The target is a bacterial carrier domain-containing protein.

Target sequence: MNNIETKCVQLFSKIMGVPAKSIGDHSSPDTIEEWDSLLHVELIANLEKTFSIQISPEEGIELEDFKSIVSIVENKLH

Starting nanobody, numbered sequentially along the chain: QVQLQESGGGSVQAGGSLKLSCAASGRTSRIFAMGWFRQAPGQDREFVATIALSGVTYYADSVKGRFTISRDNAKNTGYLQMNSLKPEDTAVYYCAAGRRQRVRSVSEVDYWGQGTQVTVSS

Predicted structure:
Amino acid sequence: MNNIETKCVQLFSKIMGVPAKSIGDHSSPDTIEEWDSLLHVELIANLEKTFSIQISPEEGIELEDFKSIVSIVENKLH
Amino acid sequence: QVQLQESGGGSVQAGGSLKLSCAASGRTSRIFAMGWFRQAPGQDREFVATIALSGVTYYADSVKGRFTISRDNAKNTGYLQMNSLKPEDTAVYYCAAGRRQRVRSVSEVDYWGQGTQVTVSS
Repeated sequence: MNNIETKCVQLFSKIMGVPAKSIGDHSSPDTIEEWDSLLHVELIANLEKTFSIQISPEEGIELEDFKSIVSIVENKLH
Repeated sequence: QVQLQESGGGSVQAGGSLKLSCAASGRTSRIFAMGWFRQAPGQDREFVATIALSGVTYYADSVKGRFTISRDNAKNTGYLQMNSLKPEDTAVYYCAAGRRQRVRSVSEVDYWGQGTQVTVSS
């Protein structure tokens, strides 16, 4: 697990209030009950702040699971 | 545990306007995308418009430029402004919502309203 993915897991765990161990690539609002639209908005804002990136509304549509969240952060930093 | 209730339907003359509302209640934080579908007699339920949590919108070609979807997240309410209405727009309009940010087909809808009738006379 790379440094970016580790930070994403920690941030996700903190915001959603779930154990880091329970977070995997296919984690989504369908598999994590705590992952709702309010916490999703908070998560996006915290990703932008933590990594000093901007996620457009159009890019945000594609953030449907944990793997896609890690991917957008990686893409923005490279 | 999400309930959707439409309002604002009715009868208008061709060229007229209507604004539909969809009030969501219950566990509304489960809603990511909101949308509208419609069903004319003897036809399948068809996609009209959708709005993602981020505010990005998508419209069926038949309504582009005439209909505007919006949402007020603080009120848990979605809206469909329908301008330049045609007799072909006559249908029962259904509010739709999903746990995904894309709600453009019936299979992507997790929650349905009960429908409101829109009738456009020539």

None of these binders was made or assayed, so every structure and every effect on binding is a prediction.

## Variant 1: R100H

R100H scored level with the starting design, which remained the parent. In CDR3, R100 had formed salt bridges with target D30 and E64, while histidine hydrogen-bonded to and packed against D30 alone. Binder D110 also ended up near the like-charged D30. The arginine's ion pairs seemed replaceable, perhaps because salt bridges on exposed loops compete with water.

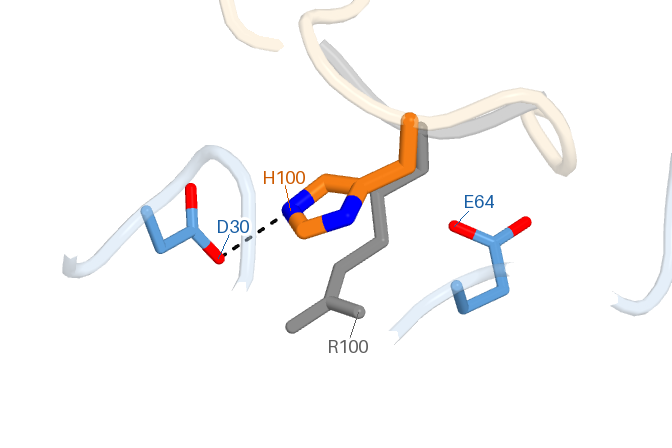
R100H beside target D30 and E64, with the old side chain in gray, the new one in orange and target residues in blue. Each close-up shows one of several predicted models, with close polar atoms joined by dashes; some don't hold up in repeat predictions, and the text doesn't count them.

## Variant 2: I31T

I31T scored far below the parent and gave no reliable binding pose. I31 in CDR1 had engaged target S37 only through a backbone hydrogen bond, which threonine could also make, so the contacts did not explain the loss. The isoleucine may have helped shape the loop.

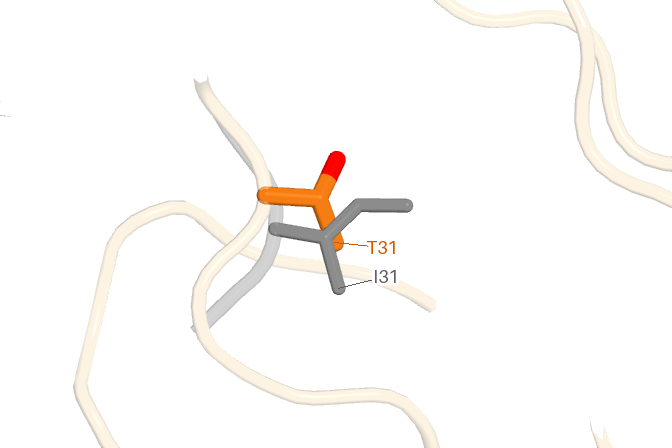
Close-up of I31T, with no target residue near enough to be drawn.

## Variant 3: S29T

With S29T, predicted affinity increased, and this variant became the parent. Threonine kept everything serine had done in CDR1: a hydrogen bond to target D36, packing on D36 and L38, and backbone hydrogen bonds with S37. Its branched side chain may have steadied the loop while preserving the hydroxyl. In CDR3, R99 gained packing on target P29, and Q101 reached target E64 and the backbone of L63.

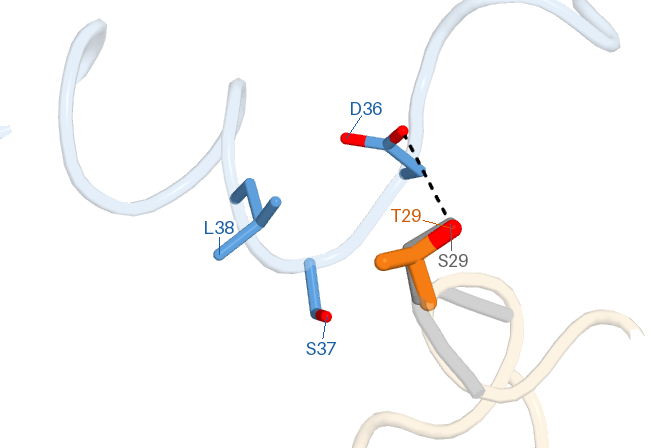
S29T with target D36, S37 and L38.

## Variant 4: R30F/S54L

The modelled interface improved with R30F/S54L, and both substitutions were carried forward. In CDR1, F30 packed against target E33, where arginine had made a salt bridge. In CDR2, L54 packed on target P57 as serine had, but offered the proline ring more nonpolar surface. CDR3 also adjusted, with R100 gaining a salt bridge to target E64 and R99 losing one to D30. Added hydrophobic contact was a plausible cause, though neither substitution could be credited alone.

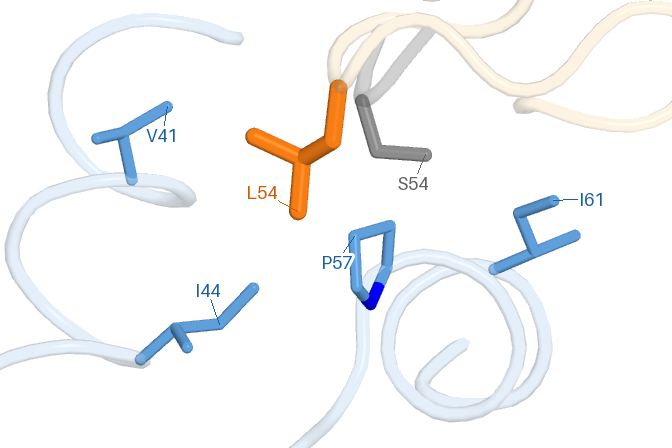
S54L with target V41, I44, P57 and I61.

## Variant 5: A52Y/V56N/R99Y

A52Y/V56N/R99Y scored far below the parent, with no dependable pose. Binder A52 had packed on target I61, and V56 on P57, E58 and I61. R99 had hydrogen-bonded to the backbone of target P29, E33 and W35. Crowding at 52, polarity at 56 or the loss of arginine's hydrogen-bond donors could each have been responsible.

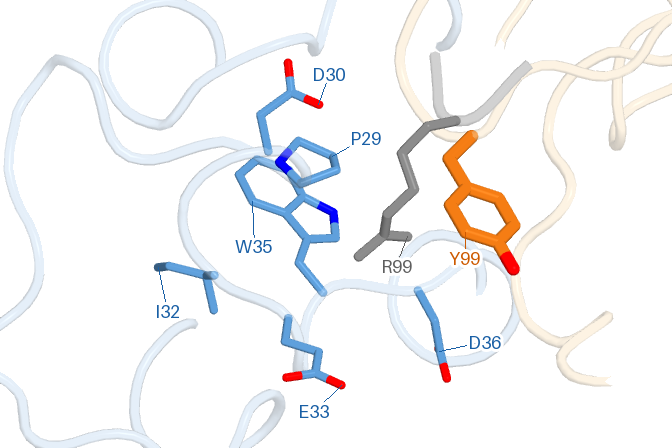
R99Y, overlaid on the parent's pose, with target P29, D30, E33 and W35.

## Variant 6: Q101R

Predicted affinity decreased sharply with Q101R. The CDR3 glutamine had hydrogen-bonded to target H40 and the G60 backbone while packing on I61. Arginine kept the packing and added salt bridges to target E62 and E64, but gave up the hydrogen bonds, and neighboring R100 lost its bridge to E64. Even on this acidic surface, a well-placed neutral amide appeared to be worth more than an extra positive charge.

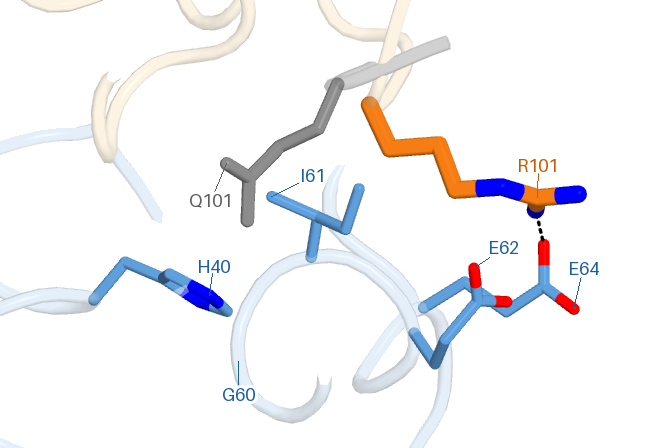
Q101R with target H40, G60, I61, E62 and E64.

## Variant 7: T29I/L54S/R100H

The modelled interface deteriorated severely with T29I/L54S/R100H, leaving no trustworthy pose. Isoleucine lacked the hydroxyl that binder T29 had offered target D36, and serine at 54 had less surface for target P57. R100H had been neutral in the starting design, so suspicion fell mainly on the other two substitutions or on the combination.

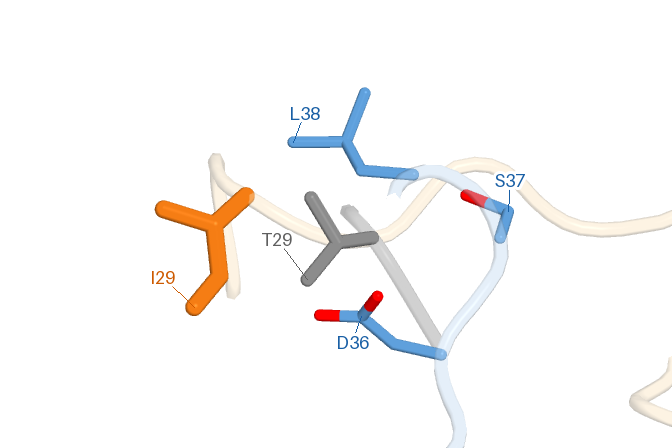
T29I, overlaid on the parent's pose, with target D36, S37 and L38.

## Variant 8: T29G/L54F/R100H

T29G/L54F/R100H scored below the parent. Binder G29 kept the backbone hydrogen bonds with target S37 but lost the side-chain contacts with D36 and L38. F54 spread beyond target P57 onto V41 and I44, and H100 again contacted only D30. Elsewhere, binder Y58 left target I61 and R102 lost its salt bridge with E62. Any benefit from the larger ring at 54 was apparently outweighed.

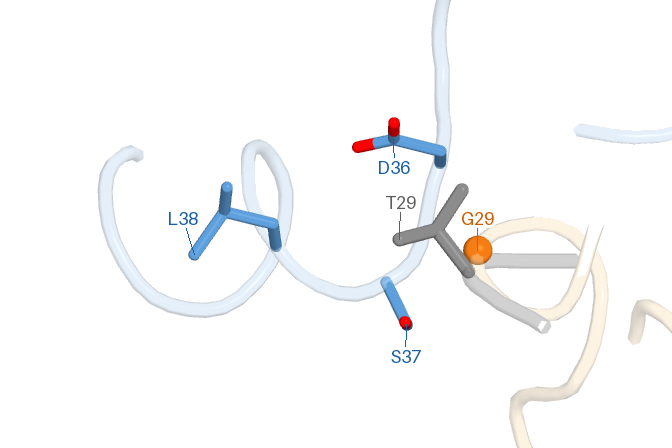
T29G with target D36, S37 and L38.

## Variant 9: F30R/L54G/R100G

For F30R/L54G/R100G, predicted affinity decreased. Binder R30 hydrogen-bonded to the backbone of target E33 in place of the ring's packing, G54 only grazed P57, and G100 lost the bridges to D30 and E64. R99 also traded its hold on target P29 for a salt bridge with D30. The result was consistent with hydrophobic residues helping at 30 and 54, although the glycine in CDR3 could have contributed.

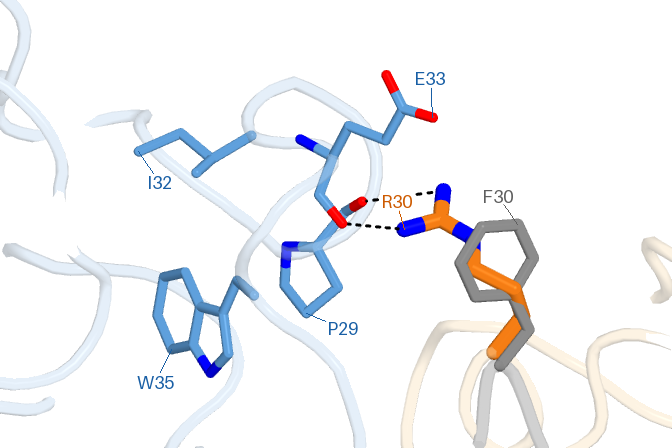
F30R with target P29, I32, E33 and W35.

## Variant 10: L53R

L53R left predicted affinity essentially unchanged and was not kept. In CDR2, leucine had packed on the target helix at S37, H40 and V41. Arginine packed on S37, L38 and V41 and hydrogen-bonded to S37, its long aliphatic stem probably standing in for leucine. Binder L54 gained contact with target I44, G60 and I61, while Q101 lost its bond to G60 and R102 its bridge to E62, so the changes may have cancelled.

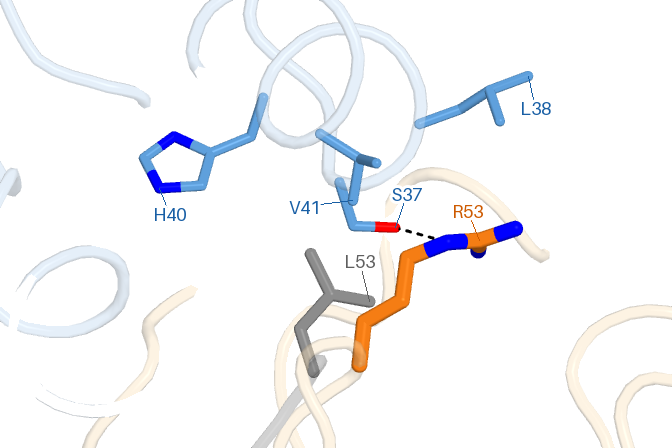
L53R with target S37, L38, H40 and V41.

## Variant 11: T29S/V56I/R100G

T29S/V56I/R100G scored well below the parent. Binder S29 reproduced threonine's contacts, but I56 lost target I61 while keeping P57 and E58, and G100 made no lasting contact. Q101 also lost its hydrogen bond to the target G60 backbone. A poorer fit at 56 or a more flexible CDR3 might have accounted for the drop.

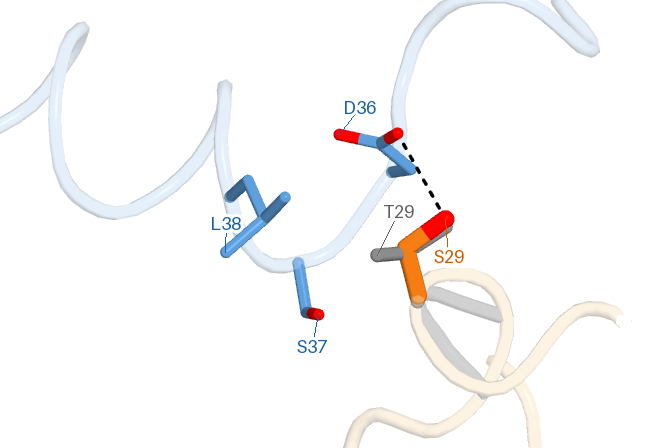
T29S with target D36, S37 and L38.

## Variant 12: I31P/F32I/L53I

With I31P/F32I/L53I, the modelled interface deteriorated badly and the nanobody shifted on the target. F32 in CDR1 had nestled against target P29, W35, D36, S37 and H40, whereas isoleucine held none of them. Binder P31 kept the backbone bond to S37 and touched L38, I53 exchanged H40 and V41 for I61, and T29 let go of D36. Losing the aromatic ring was the most conspicuous change, but it was not isolated here.

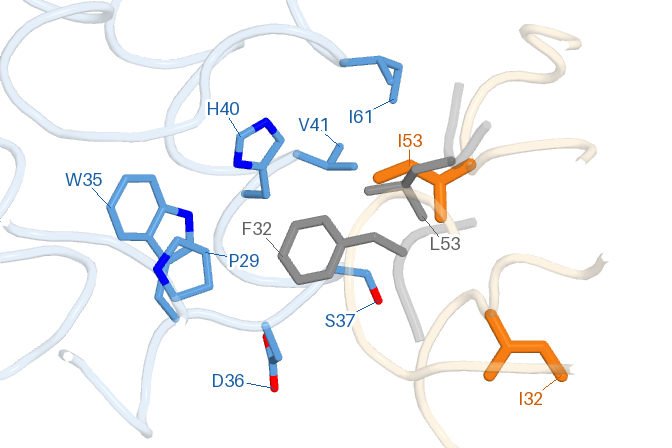
L53I and F32I with target P29, W35, D36, S37, H40, V41 and I61.

## Variant 13: F32I/L54I

F32I/L54I scored far below the parent, and no convincing pose emerged. Both positions stayed hydrophobic, so shape was the likelier problem. Isoleucine branches next to the backbone and may have copied neither the flat ring of F32 against target W35 and H40 nor the reach of L54 toward P57.

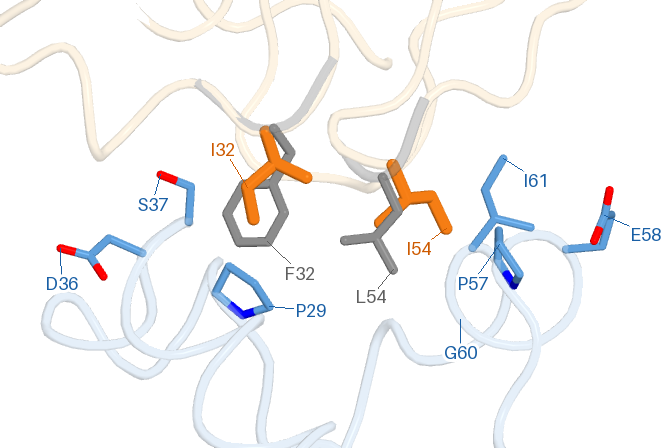
F32I and L54I with target P29, D36, S37, P57, E58, G60 and I61.

## Variant 14: Y58F/V103I/R104L

Predicted affinity increased with Y58F/V103I/R104L, making it the new parent. F58 in CDR2 packed on target I61 just as tyrosine had, and CDR3 positions 103 and 104 had no stable target contact before or after. Binder Q101 gained packing and a backbone hydrogen bond with target E64 while losing its bond to G60, and R100 lost its bridges to D30 and E64. The substituted residues' own contacts did not explain the gain, which may have come from a reshaped CDR3.

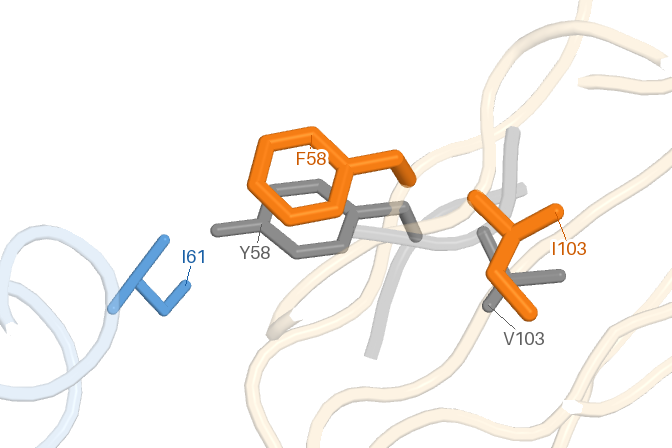
Y58F and V103I with target I61.

## Variant 15: T29A/F32P/R99K

T29A/F32P/R99K caused a large decrease in predicted affinity, along with a shifted pose. Binder A29 kept only the backbone bonds with target S37, and P32 lost all of the ring's packing. K99 merely brushed target E64, where arginine had bonded to the P29 and W35 backbone. Binder F30 moved onto P29, W35 and D36, but taking over part of F32's site evidently did not compensate.

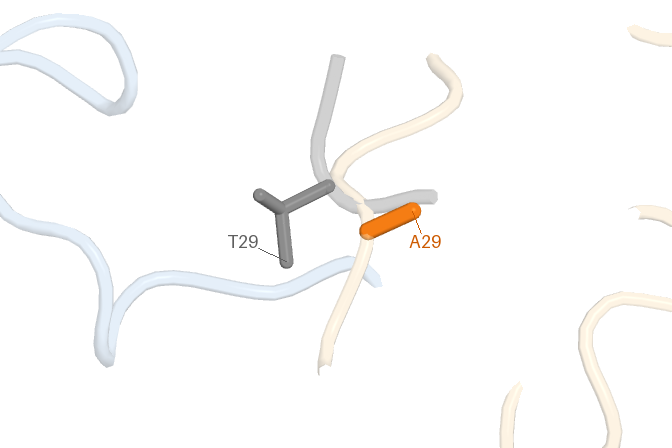
T29A, with the parent overlaid on the variant's pose and no target residue near enough to be drawn.

## Variant 16: L53I/F58Y/R99S

L53I/F58Y/R99S scored far below the parent. Binder I53 hardly reached target S37 and V41, while Y58 still packed on I61. S99 hydrogen-bonded to target D30 but appeared too short to replace arginine at the P29 and W35 backbone. Binder T29 also lost its hydrogen bond to D36, and Q101 its contacts with E64. The loosening spanned all three loops and could not be assigned to one substitution.

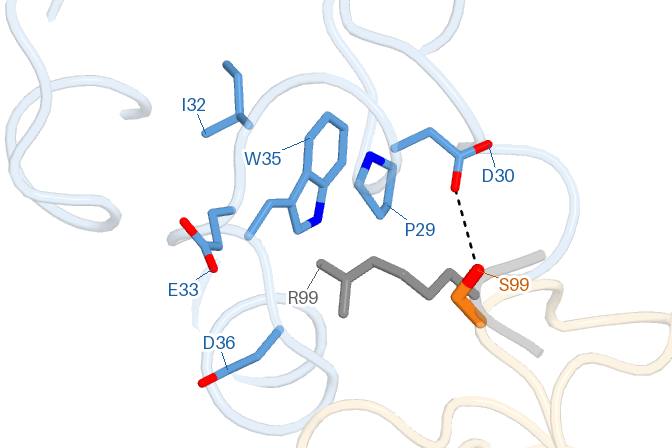
R99S with target P29, D30, E33 and W35.

## Variant 17: I31G/F32N/L54I

The modelled interface deteriorated drastically with I31G/F32N/L54I, and no credible pose remained. Glycine probably made CDR1 more flexible, and asparagine put a small polar group where the binder's ring had packed against target P29, W35 and H40. The effect of I54, in place of the leucine on target P57, could not be separated from these.

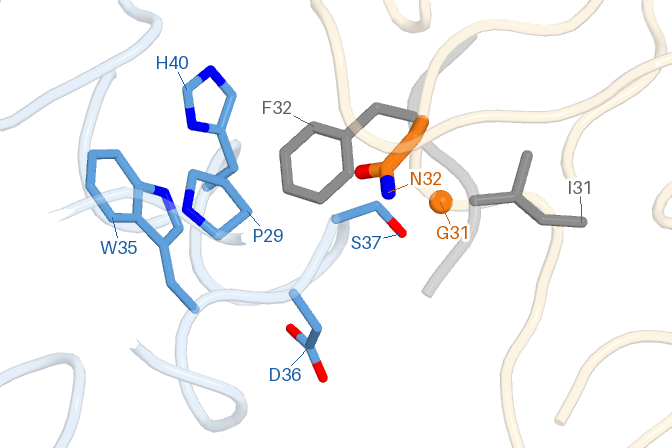
F32N and I31G, overlaid on the parent's pose, with target P29, W35, D36, S37 and H40.

## Variant 18: T29S

T29S scored about even with the parent, which was retained. Serine made the same contacts with target D36, S37 and L38. Threonine's earlier advantage therefore seemed to depend on the rest of the binder, with the shared hydroxyl the more consistent feature.

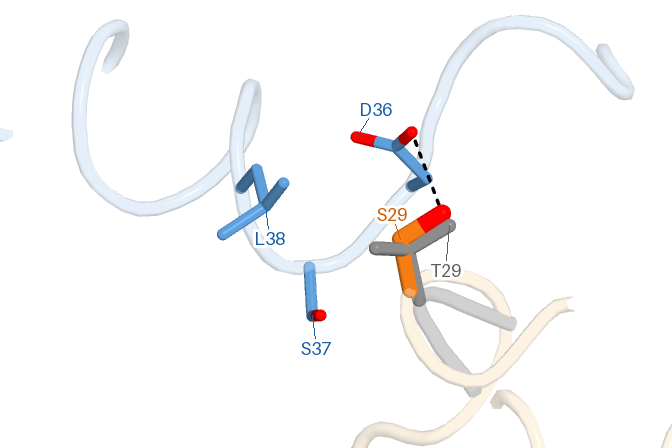
T29S with target D36, S37 and L38.

## Variant 19: F32Y

With F32Y, predicted affinity decreased steeply. Tyrosine still packed on target P29, D36, S37 and H40 and added hydrogen bonds to the W35 and D36 backbone, but it lost the packing on W35. Binder Q101 also lost its hold on target E64. The site probably had too little room for a hydroxyl, or the new bonds failed to repay the cost of burying it.

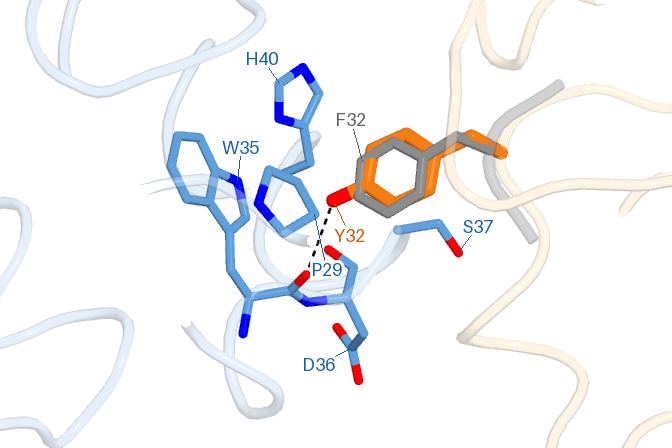
F32Y with target P29, W35, D36, S37 and H40.

## The best design and what the target favors

Variant 14 was the best overall. It carried S29T/R30F/S54L/Y58F/V103I/R104L, scored far above the starting design and had a confidently predicted interface.

Final sequence: QVQLQESGGGSVQAGGSLKLSCAASGRTTFIFAMGWFRQAPGQDREFVATIALLGVTFYADSVKGRFTISRDNAKNTGYLQMNSLKPEDTAVYYCAAGRRQRILSVSEVDYWGQGTQVTVSS

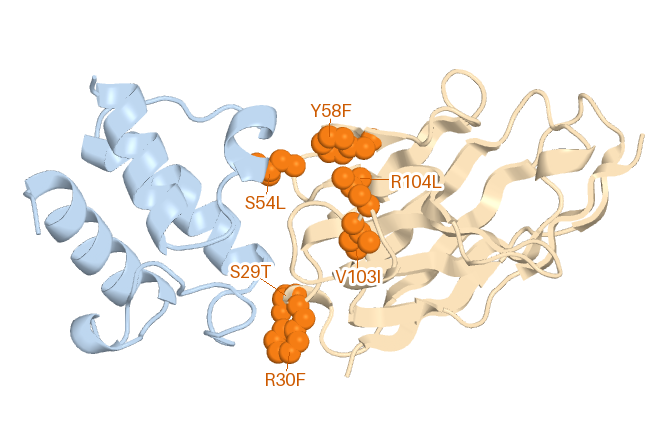
The final complex, with the target in pale blue, the binder in pale orange and side chains that differ from the start as orange spheres.

In CDR1, the predictions favored phenylalanine at 32, set against target P29, W35, D36, S37 and H40. Every variant that replaced it scored far lower, even with tyrosine alone. They also favored a small hydroxyl residue at 29 for target D36, isoleucine at 31, and backbone hydrogen bonds from both positions to S37. F30 against target E33 was favored as part of a pair with L54.

In CDR2, the preferred surface was nonpolar: L53 on target S37 and V41, L54 on P57, V56 on P57, E58 and I61, and F58 on I61. Arginine was tolerated at 53, whereas isoleucine at 53, 54 or 56 appeared only in combinations that scored much lower.

In CDR3, the predictions favored R99 bonding to the target P29 and W35 backbone, although it was never varied alone, and Q101 reaching H40, I61 and E64. Binder R102 paired with target E62, but the R100 salt bridges were dispensable. Overall, the models argued against adding positive charge just because the target is acidic, against disturbing positions 31 and 32, and against trading close packing for extra polar contacts.